Client: The target is DNA-binding protein HU from Bacteroidales: MNNKEFISELSRRFVYTNKDTTQLVSSVISIMTQQLQDGNTVAIQGFGTFEVRKKLERISINPATQQRMLIPPKLVLTYKPSAILKEKFK

The starting minibinder is: SMSIFEILSKLSAEELEELAKEFNDLADELAKKEEEEGPDDDMEIKIELSRIFAKFIEGFAEFKKKANQ

The two are predicted to dock like this:
């Protein structure tokens, strides 16, 4: 198989799989995001655990201007790698 | 059930790089939308998740390349 034939075969295979892969990637991210926003912990075997915490609205002082600032509510993502993943990439 | 390592191990290093690109492309698209529409927690979570997966898959592809040398 020459290089042109190899690239053509890979492109055909990737185009067919790419549409499914794009949908899969988008779906996985959306499902995980929904679970995390609902307050659930998401655990993926061999990868780790994800958690979202909501930081509530608060008032802070801008150190440059000494003016009060309203800090809006914010979601913060935390990721903890699995022990298996940490061992493999030490 | 299958671990993520078992699933990814079936892909070539080149296929892993393309998969990582898919996650990065999603994150780039959402970041561009965030610049246009303003901050959104949903998009920010999706961006962070996509970048984490992309980095892991890129590292796995690099590992496979070194193992084949």
């Amino acid at each position: 198989m020459n290089n042109k034939e190899f690239i053509s075969e890979l492109s055909r295979r990737f185009v067919y799989t790419n549409k499914d892969t794009t949908q899969l990637v988008s779906s996985v991210i959306s499902i995980m995001t929904q679970q995390l926003q609902d307050g659930n912990t998401v655990a993926i075997q061999g990868f780790g655990t994800f958690e979202v915490r909501k930081k509530l609205e608060r008032i802070s002082i801008n150190p440059a201007t000494q003016q009060r600032m309203l800090i809006p509510p914010k979601l913060v993502l935390t990721y903890k790698p699995s022990a298996i993943l940490k061992e493999k990439f030490k | 059930s299958m671990s993520i390592f078992e699933i990814l191990s079936k892909l070539s290093a080149e296929e892993l790089e393309e998969l990582a690109k898919e996650f990065n492309d999603l994150a780039d698209e959402l970041a561009k939308k965030e610049e246009e529409e303003g901050p959104d927690d949903d998009m920010e979570i999706k961006i962070e998740l996509s970048r984490i997966f992309a980095k892991f898959i890129e590292g796995f592809a690099e590992f496979k390349k070194k193992a084949n040398q």

Consultant: All structures and binding effects here are computed estimates, untested by experiment.

Client: What does Ile45Ala + Lys46Leu + Ser50Ile do to the binder's affinity?

Consultant: It sharply lowers predicted affinity, so the starting design stays. On binder helix 3, Ile45 originally meets target Thr33, Gln37, Val52 and Leu75, Lys46 meets Ile29 and Thr33, and Ser50 grazes Ile29. The variant cannot be placed reliably. Lost bulk at 45 may matter, but no mutation is isolated.

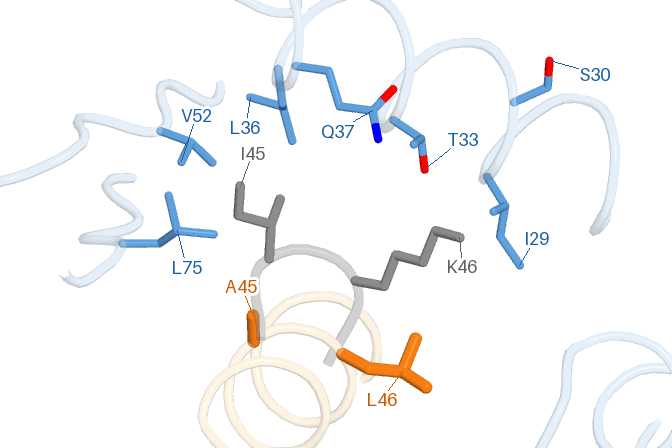
Ile45Ala + Lys46Leu near target Ile29, Thr33 and Val52, with old side chains gray, new ones orange and target residues blue. These views use one predicted model apiece and draw its polar contacts as dashes; the text follows the consensus of the predictions, so the two can differ.

Client: Would Ile4Leu + Glu22Gln make a stronger or weaker candidate?

Consultant: Stronger, by prediction, and it becomes the current lead. On binder helix 1, Leu4 keeps target Phe47 and adds Ile44, perhaps fitting that hydrophobic patch better. On helix 2, Gln22 keeps the hydrogen bond to target Thr22 but leaves Thr21. Either mutation could be responsible.

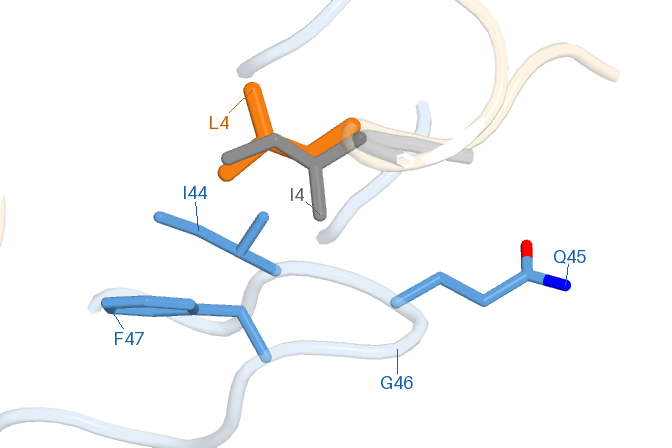
Ile4Leu beside target Ile44 and Phe47.

Client: Would it bind better or worse after Phe23Tyr + Leu49Ile + Gly59Leu?

Consultant: Worse, the predictions say. Binder Tyr23 retains target Val25 and Ile29, and Leu59 leans on target Phe89. Ile49, however, trades target Leu36 and Leu77 for Ile29. Branching nearer the backbone may fit poorly there, though the other mutations could contribute.

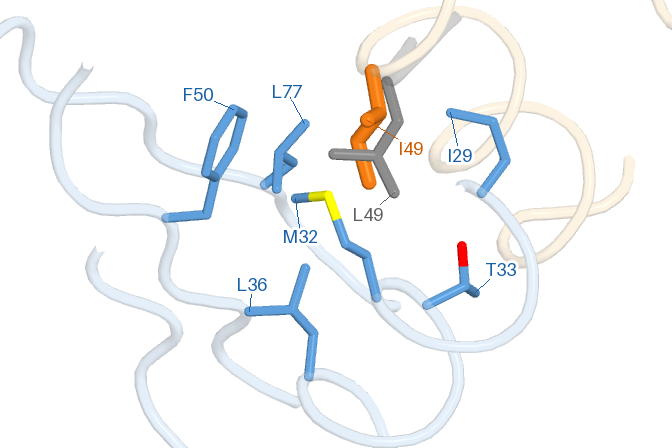
Leu49Ile among target Met32, Leu36, Phe50 and Leu77.

Client: Where does Leu26Val land relative to the current lead?

Consultant: Below it in predicted binding. Leu26, on binder helix 2, spans target Val25 and Ile29. The shorter valine reaches only Val25, probably covering less hydrophobic surface.

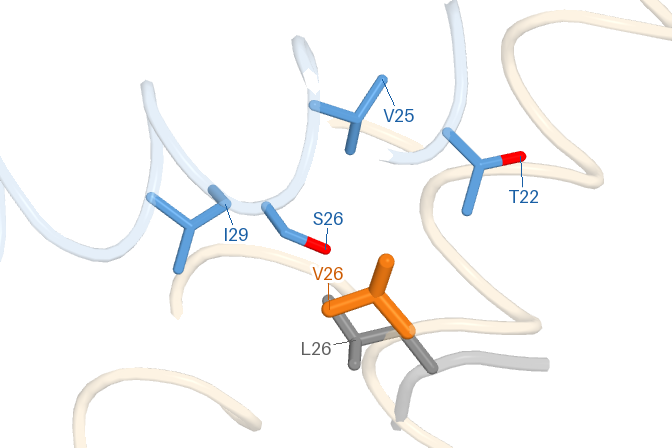
Leu26Val opposite target Val25 and Ile29.

Client: What does Leu4Gly do to affinity?

Consultant: It is expected to lower it. Glycine makes a backbone hydrogen bond with target Gln45 but has no side chain to rest against Ile44 and Phe47. The bond apparently cannot replace that packing.

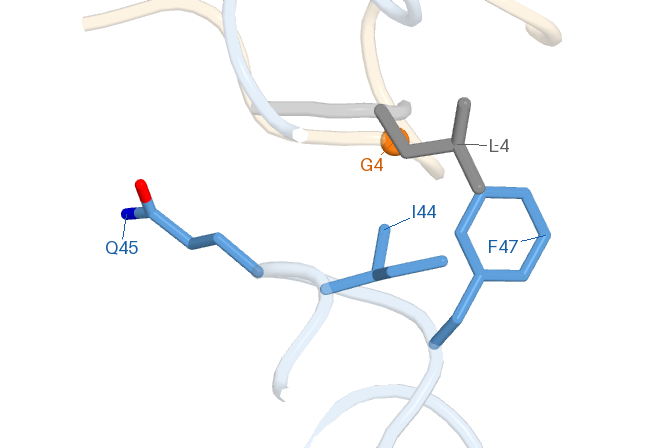
Leu4Gly near target Ile44, Gln45 and Phe47.

Client: Is Ile7Pro + Phe53Ile a stronger or weaker candidate?

Consultant: Weaker, as modelled. Binder Pro7 keeps target Ile7 and adds Ser11, while binder Ile53 keeps target Met32 and Phe47 but loses Ile29 and Ile44. Removing the broad aromatic ring may hurt, as may putting proline in a helix.

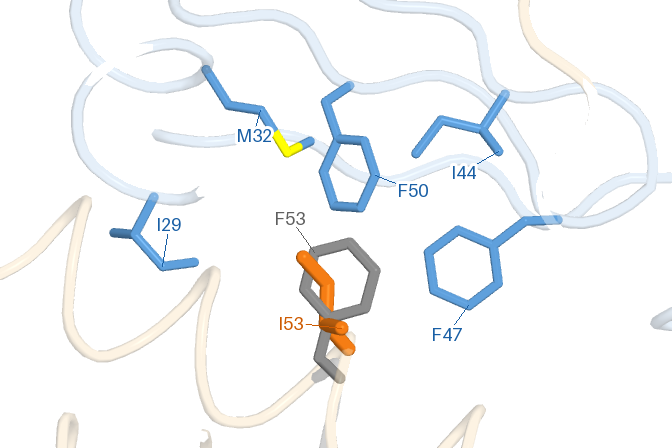
Phe53Ile among target Ile29, Met32, Ile44 and Phe47.

Client: Would binding be better or worse after Asp42Glu?

Consultant: Better in the predictions, making this the current lead. On binder helix 3, Asp42 hydrogen-bonds to target Gln37, whereas Glu42 lies against it. The extra methylene may improve the fit while preserving the charge.

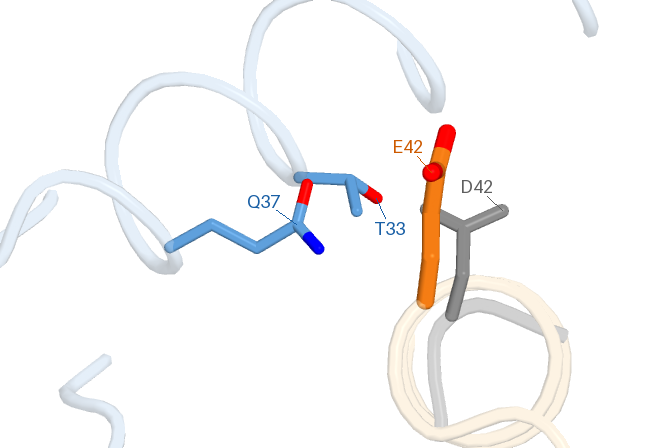
Asp42Glu beside target Thr33 and Gln37.

Client: Where does Glu42Leu land against that design?

Consultant: Below it, by computation. Leucine still meets target Gln37, but binder Ile45 loses target Thr33. A polar side chain may suit the neighbouring glutamine better.

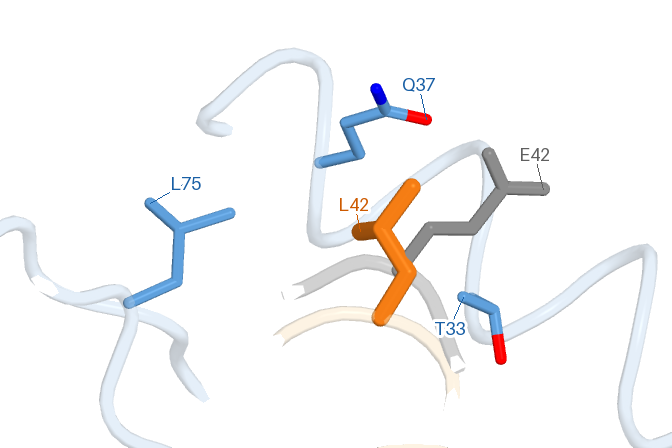
Glu42Leu near target Thr33, Gln37 and Leu75.

Client: How does Phe56Ile affect affinity?

Consultant: Predicted affinity holds steady, and the current lead stays. Ile56, on binder helix 3, keeps target Phe47 and Leu85 and adds Tyr79, so a smaller hydrophobic side chain seems sufficient.

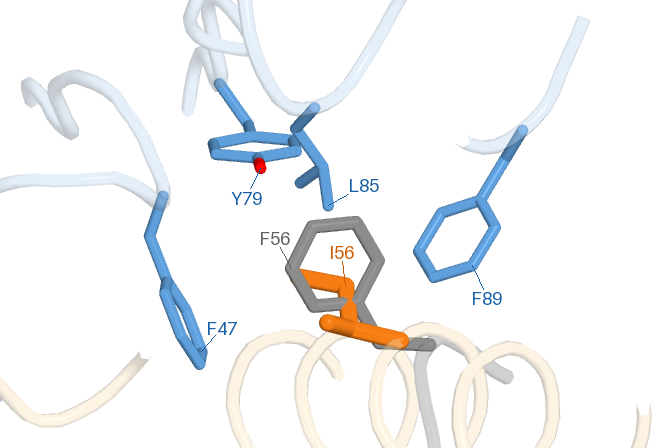
Phe56Ile facing target Phe47, Tyr79 and Leu85.

Client: Would Ser1Leu be a stronger or weaker candidate?

Consultant: Far weaker, according to the predictions. Neither residue, at the binder's N-terminus, holds a lasting contact with the target, so the contacts don't explain this.

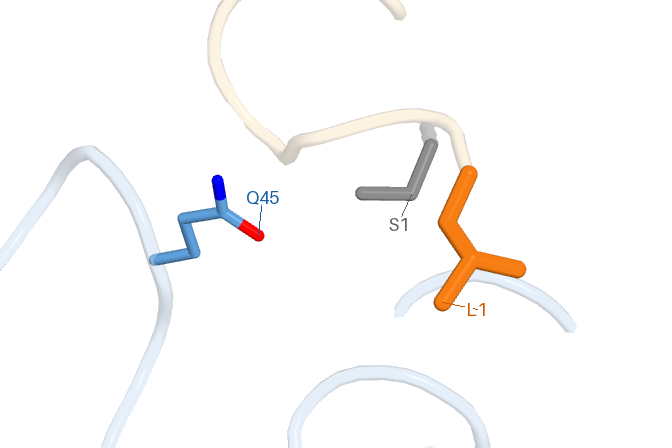
Ser1Leu with target Gln45.

Client: Would it bind better or worse after Ile45Leu?

Consultant: Much worse, as computed. Leucine keeps target Thr33 and Val52 but switches from Leu75 to Leu77. Binder Asp41 loses target Lys74 and its hydrogen bond to the Leu75 backbone, and binder Glu44 loses its salt bridge to Lys74. Moving one branch seems to unsettle this end of helix 3.

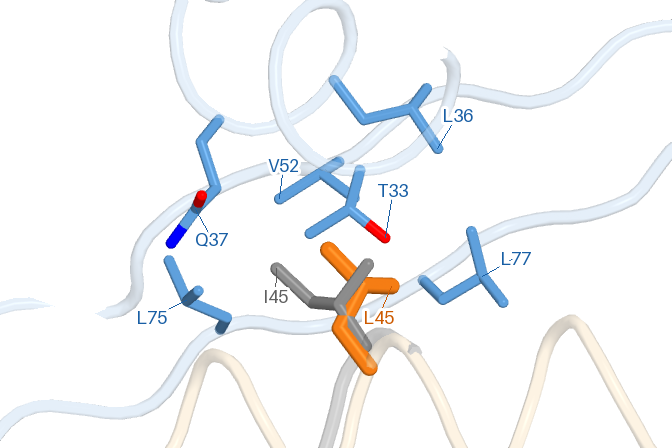
Ile45Leu among target Thr33, Val52, Leu75 and Leu77.

Client: Where does Ser1Gln + Glu42Val fall relative to the current lead?

Consultant: It is predicted to fall below. Binder Gln1 only brushes target Lys4 and Gln45, and Val42 still meets target Gln37. This fits a preference for glutamate at 42, although position 1 could also be responsible.

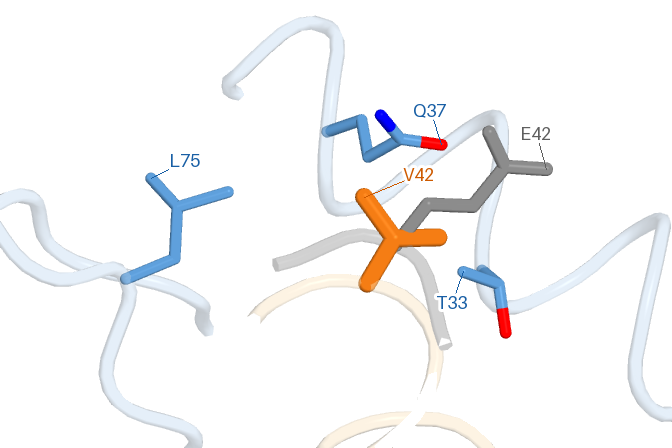
Glu42Val beside target Thr33 and Gln37.

Client: What does Leu4Tyr + Ile45Ser + Phe63Trp do to affinity?

Consultant: It greatly lowers expected affinity, leaving no dependable bound arrangement. Tyrosine may crowd target Ile44 and Phe47, serine may be too small and polar for target Val52 and Leu75, and tryptophan enlarges the ring that meets target Phe89. Their effects can't be separated.

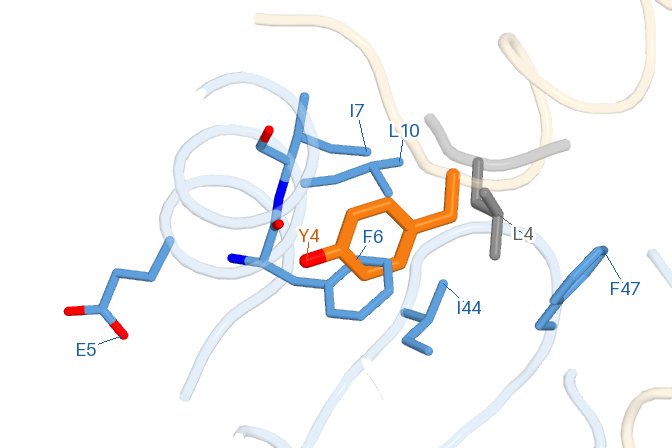
Leu4Tyr, laid onto the earlier design's pose, near target Ile44 and Phe47.

Client: Would Phe56Ile + Gly59Lys + Phe63Asp be stronger or weaker?

Consultant: Stronger, the models suggest, and it becomes the current lead. Binder Ile56 keeps target Phe47 and Leu85. Lys59 rests on target Phe89, which glycine only skims, and Asp63 exchanges Phe89 for a salt bridge with target Lys88. Elsewhere, binder Leu4 gains a backbone hydrogen bond to target Gln45, while contacts with target Lys74 disappear. Since Phe56Ile alone is neutral, the gain probably involves Lys59, Asp63 or both.

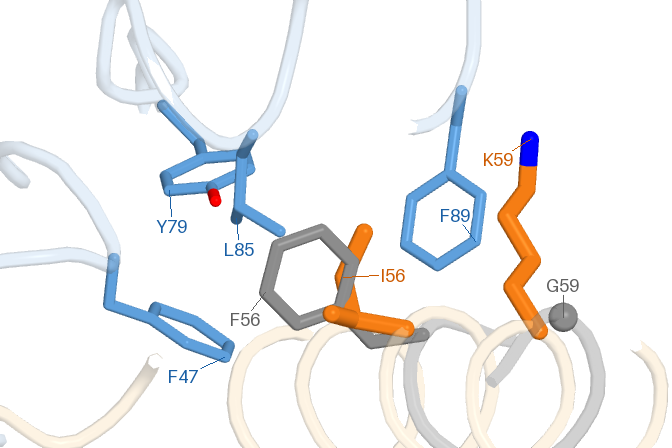
Phe56Ile + Gly59Lys facing target Phe47, Leu85 and Phe89.

Client: Is binding better or worse after Phe5Trp + Leu49Arg?

Consultant: Far worse in prediction, with no trustworthy placement of the binder. Its Leu49 sits among target Met32, Leu36, Phe50 and Leu77, where burying arginine's charge is probably costly. Tryptophan may also be too large for Phe5's place against target Gly46, Ile84, Leu85 and Lys88.

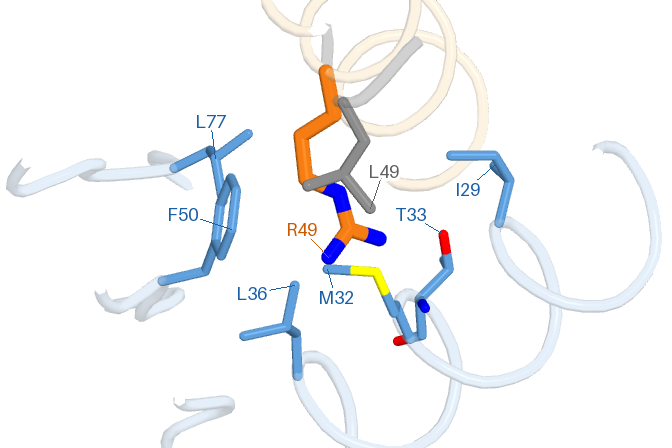
Leu49Arg, laid onto the earlier design's pose, among target Met32, Leu36, Phe50 and Leu77.

Client: Where does Leu4Met land?

Consultant: On par in predicted binding, so Leu4 stays. Methionine preserves the contacts with target Ile44, Gln45 and Phe47 and also reaches Leu10. This flexible hydrophobic chain apparently serves equally well.

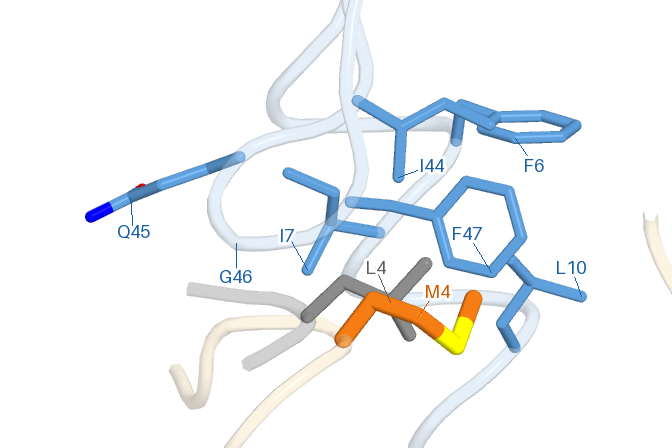
Leu4Met near target Leu10, Ile44 and Phe47.

Client: What does Asp63Gly do to affinity?

Consultant: It lowers computed affinity. The salt bridge to target Lys88 vanishes, suggesting that the charge pair helps, though glycine may also loosen binder helix 3.

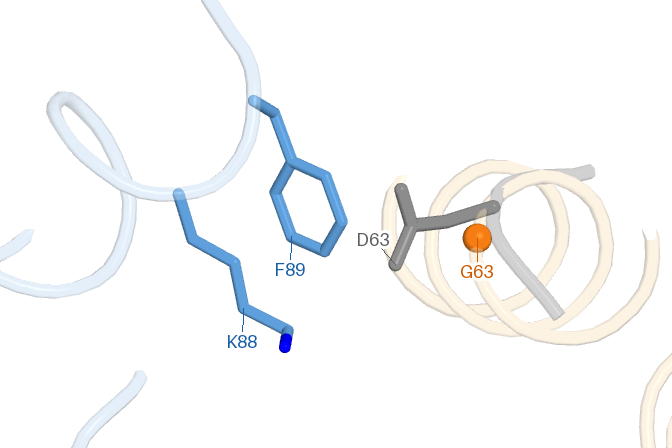
Asp63Gly beside target Lys88 and Phe89.

Client: Would Ile7Val + Phe23Ser + Ile45Thr be a stronger or weaker candidate?

Consultant: Much weaker, as predicted. Binder Val7 shifts from target Ile7 to Ser11 and Phe14, and Ser23 loses target Ile29. Binder Thr45 hydrogen-bonds to target Gln37 but gives up Val52 and Leu75. Lost hydrophobic packing is a plausible shared cause.

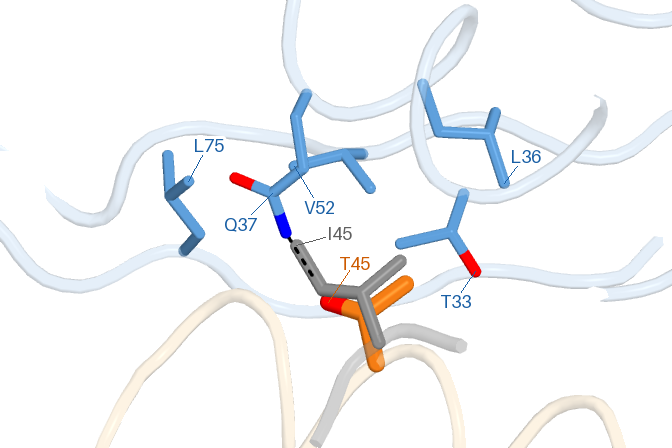
Ile45Thr among target Thr33, Gln37, Val52 and Leu75.

Client: Which design is best overall?

Consultant: The one carrying Ile4Leu + Glu22Gln + Asp42Glu + Phe56Ile + Gly59Lys + Phe63Asp, predicted to bind far better than the start: SMSLFEILSKLSAEELEELAKQFNDLADELAKKEEEEGPDDEMEIKIELSRIFAKIIEKFAEDKKKANQ

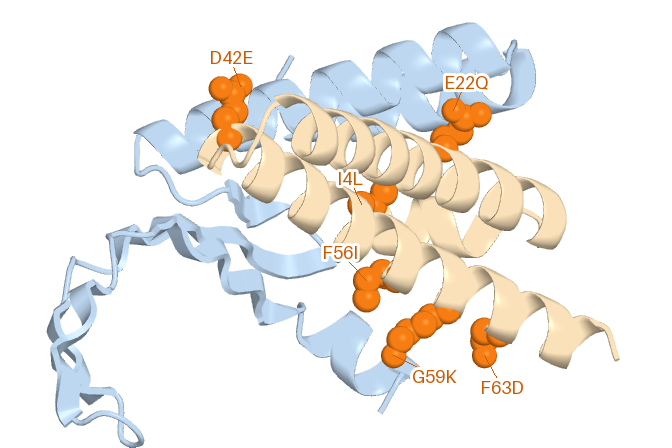
The final complex, with the target pale blue, the binder pale orange and side chains that differ from the start as orange spheres.

Client: What does this target want from a binder?

Consultant: The predictions favor a closely fitted hydrophobic face on binder helix 3. Position 45 prefers isoleucine, even over leucine, against target Val52 and Leu75. Binder Leu49 and Phe53 cover the patch around target Met32 and Phe50, though their evidence comes from combined mutations, and position 56 accepts isoleucine or phenylalanine. The other helices extend this face with leucine or methionine at 4, leucine at 26 and, less certainly, phenylalanine at 5 and 23.

At the edges, the predictions favor binder Glu42 beside target Gln37 and Asp63 opposite target Lys88, with Gln22 and Lys59 as possible contributors. They argue against shrinking binder positions 4 and 26, putting leucine at 1 or 42 and, more tentatively, placing polar or charged side chains at 45 or 49.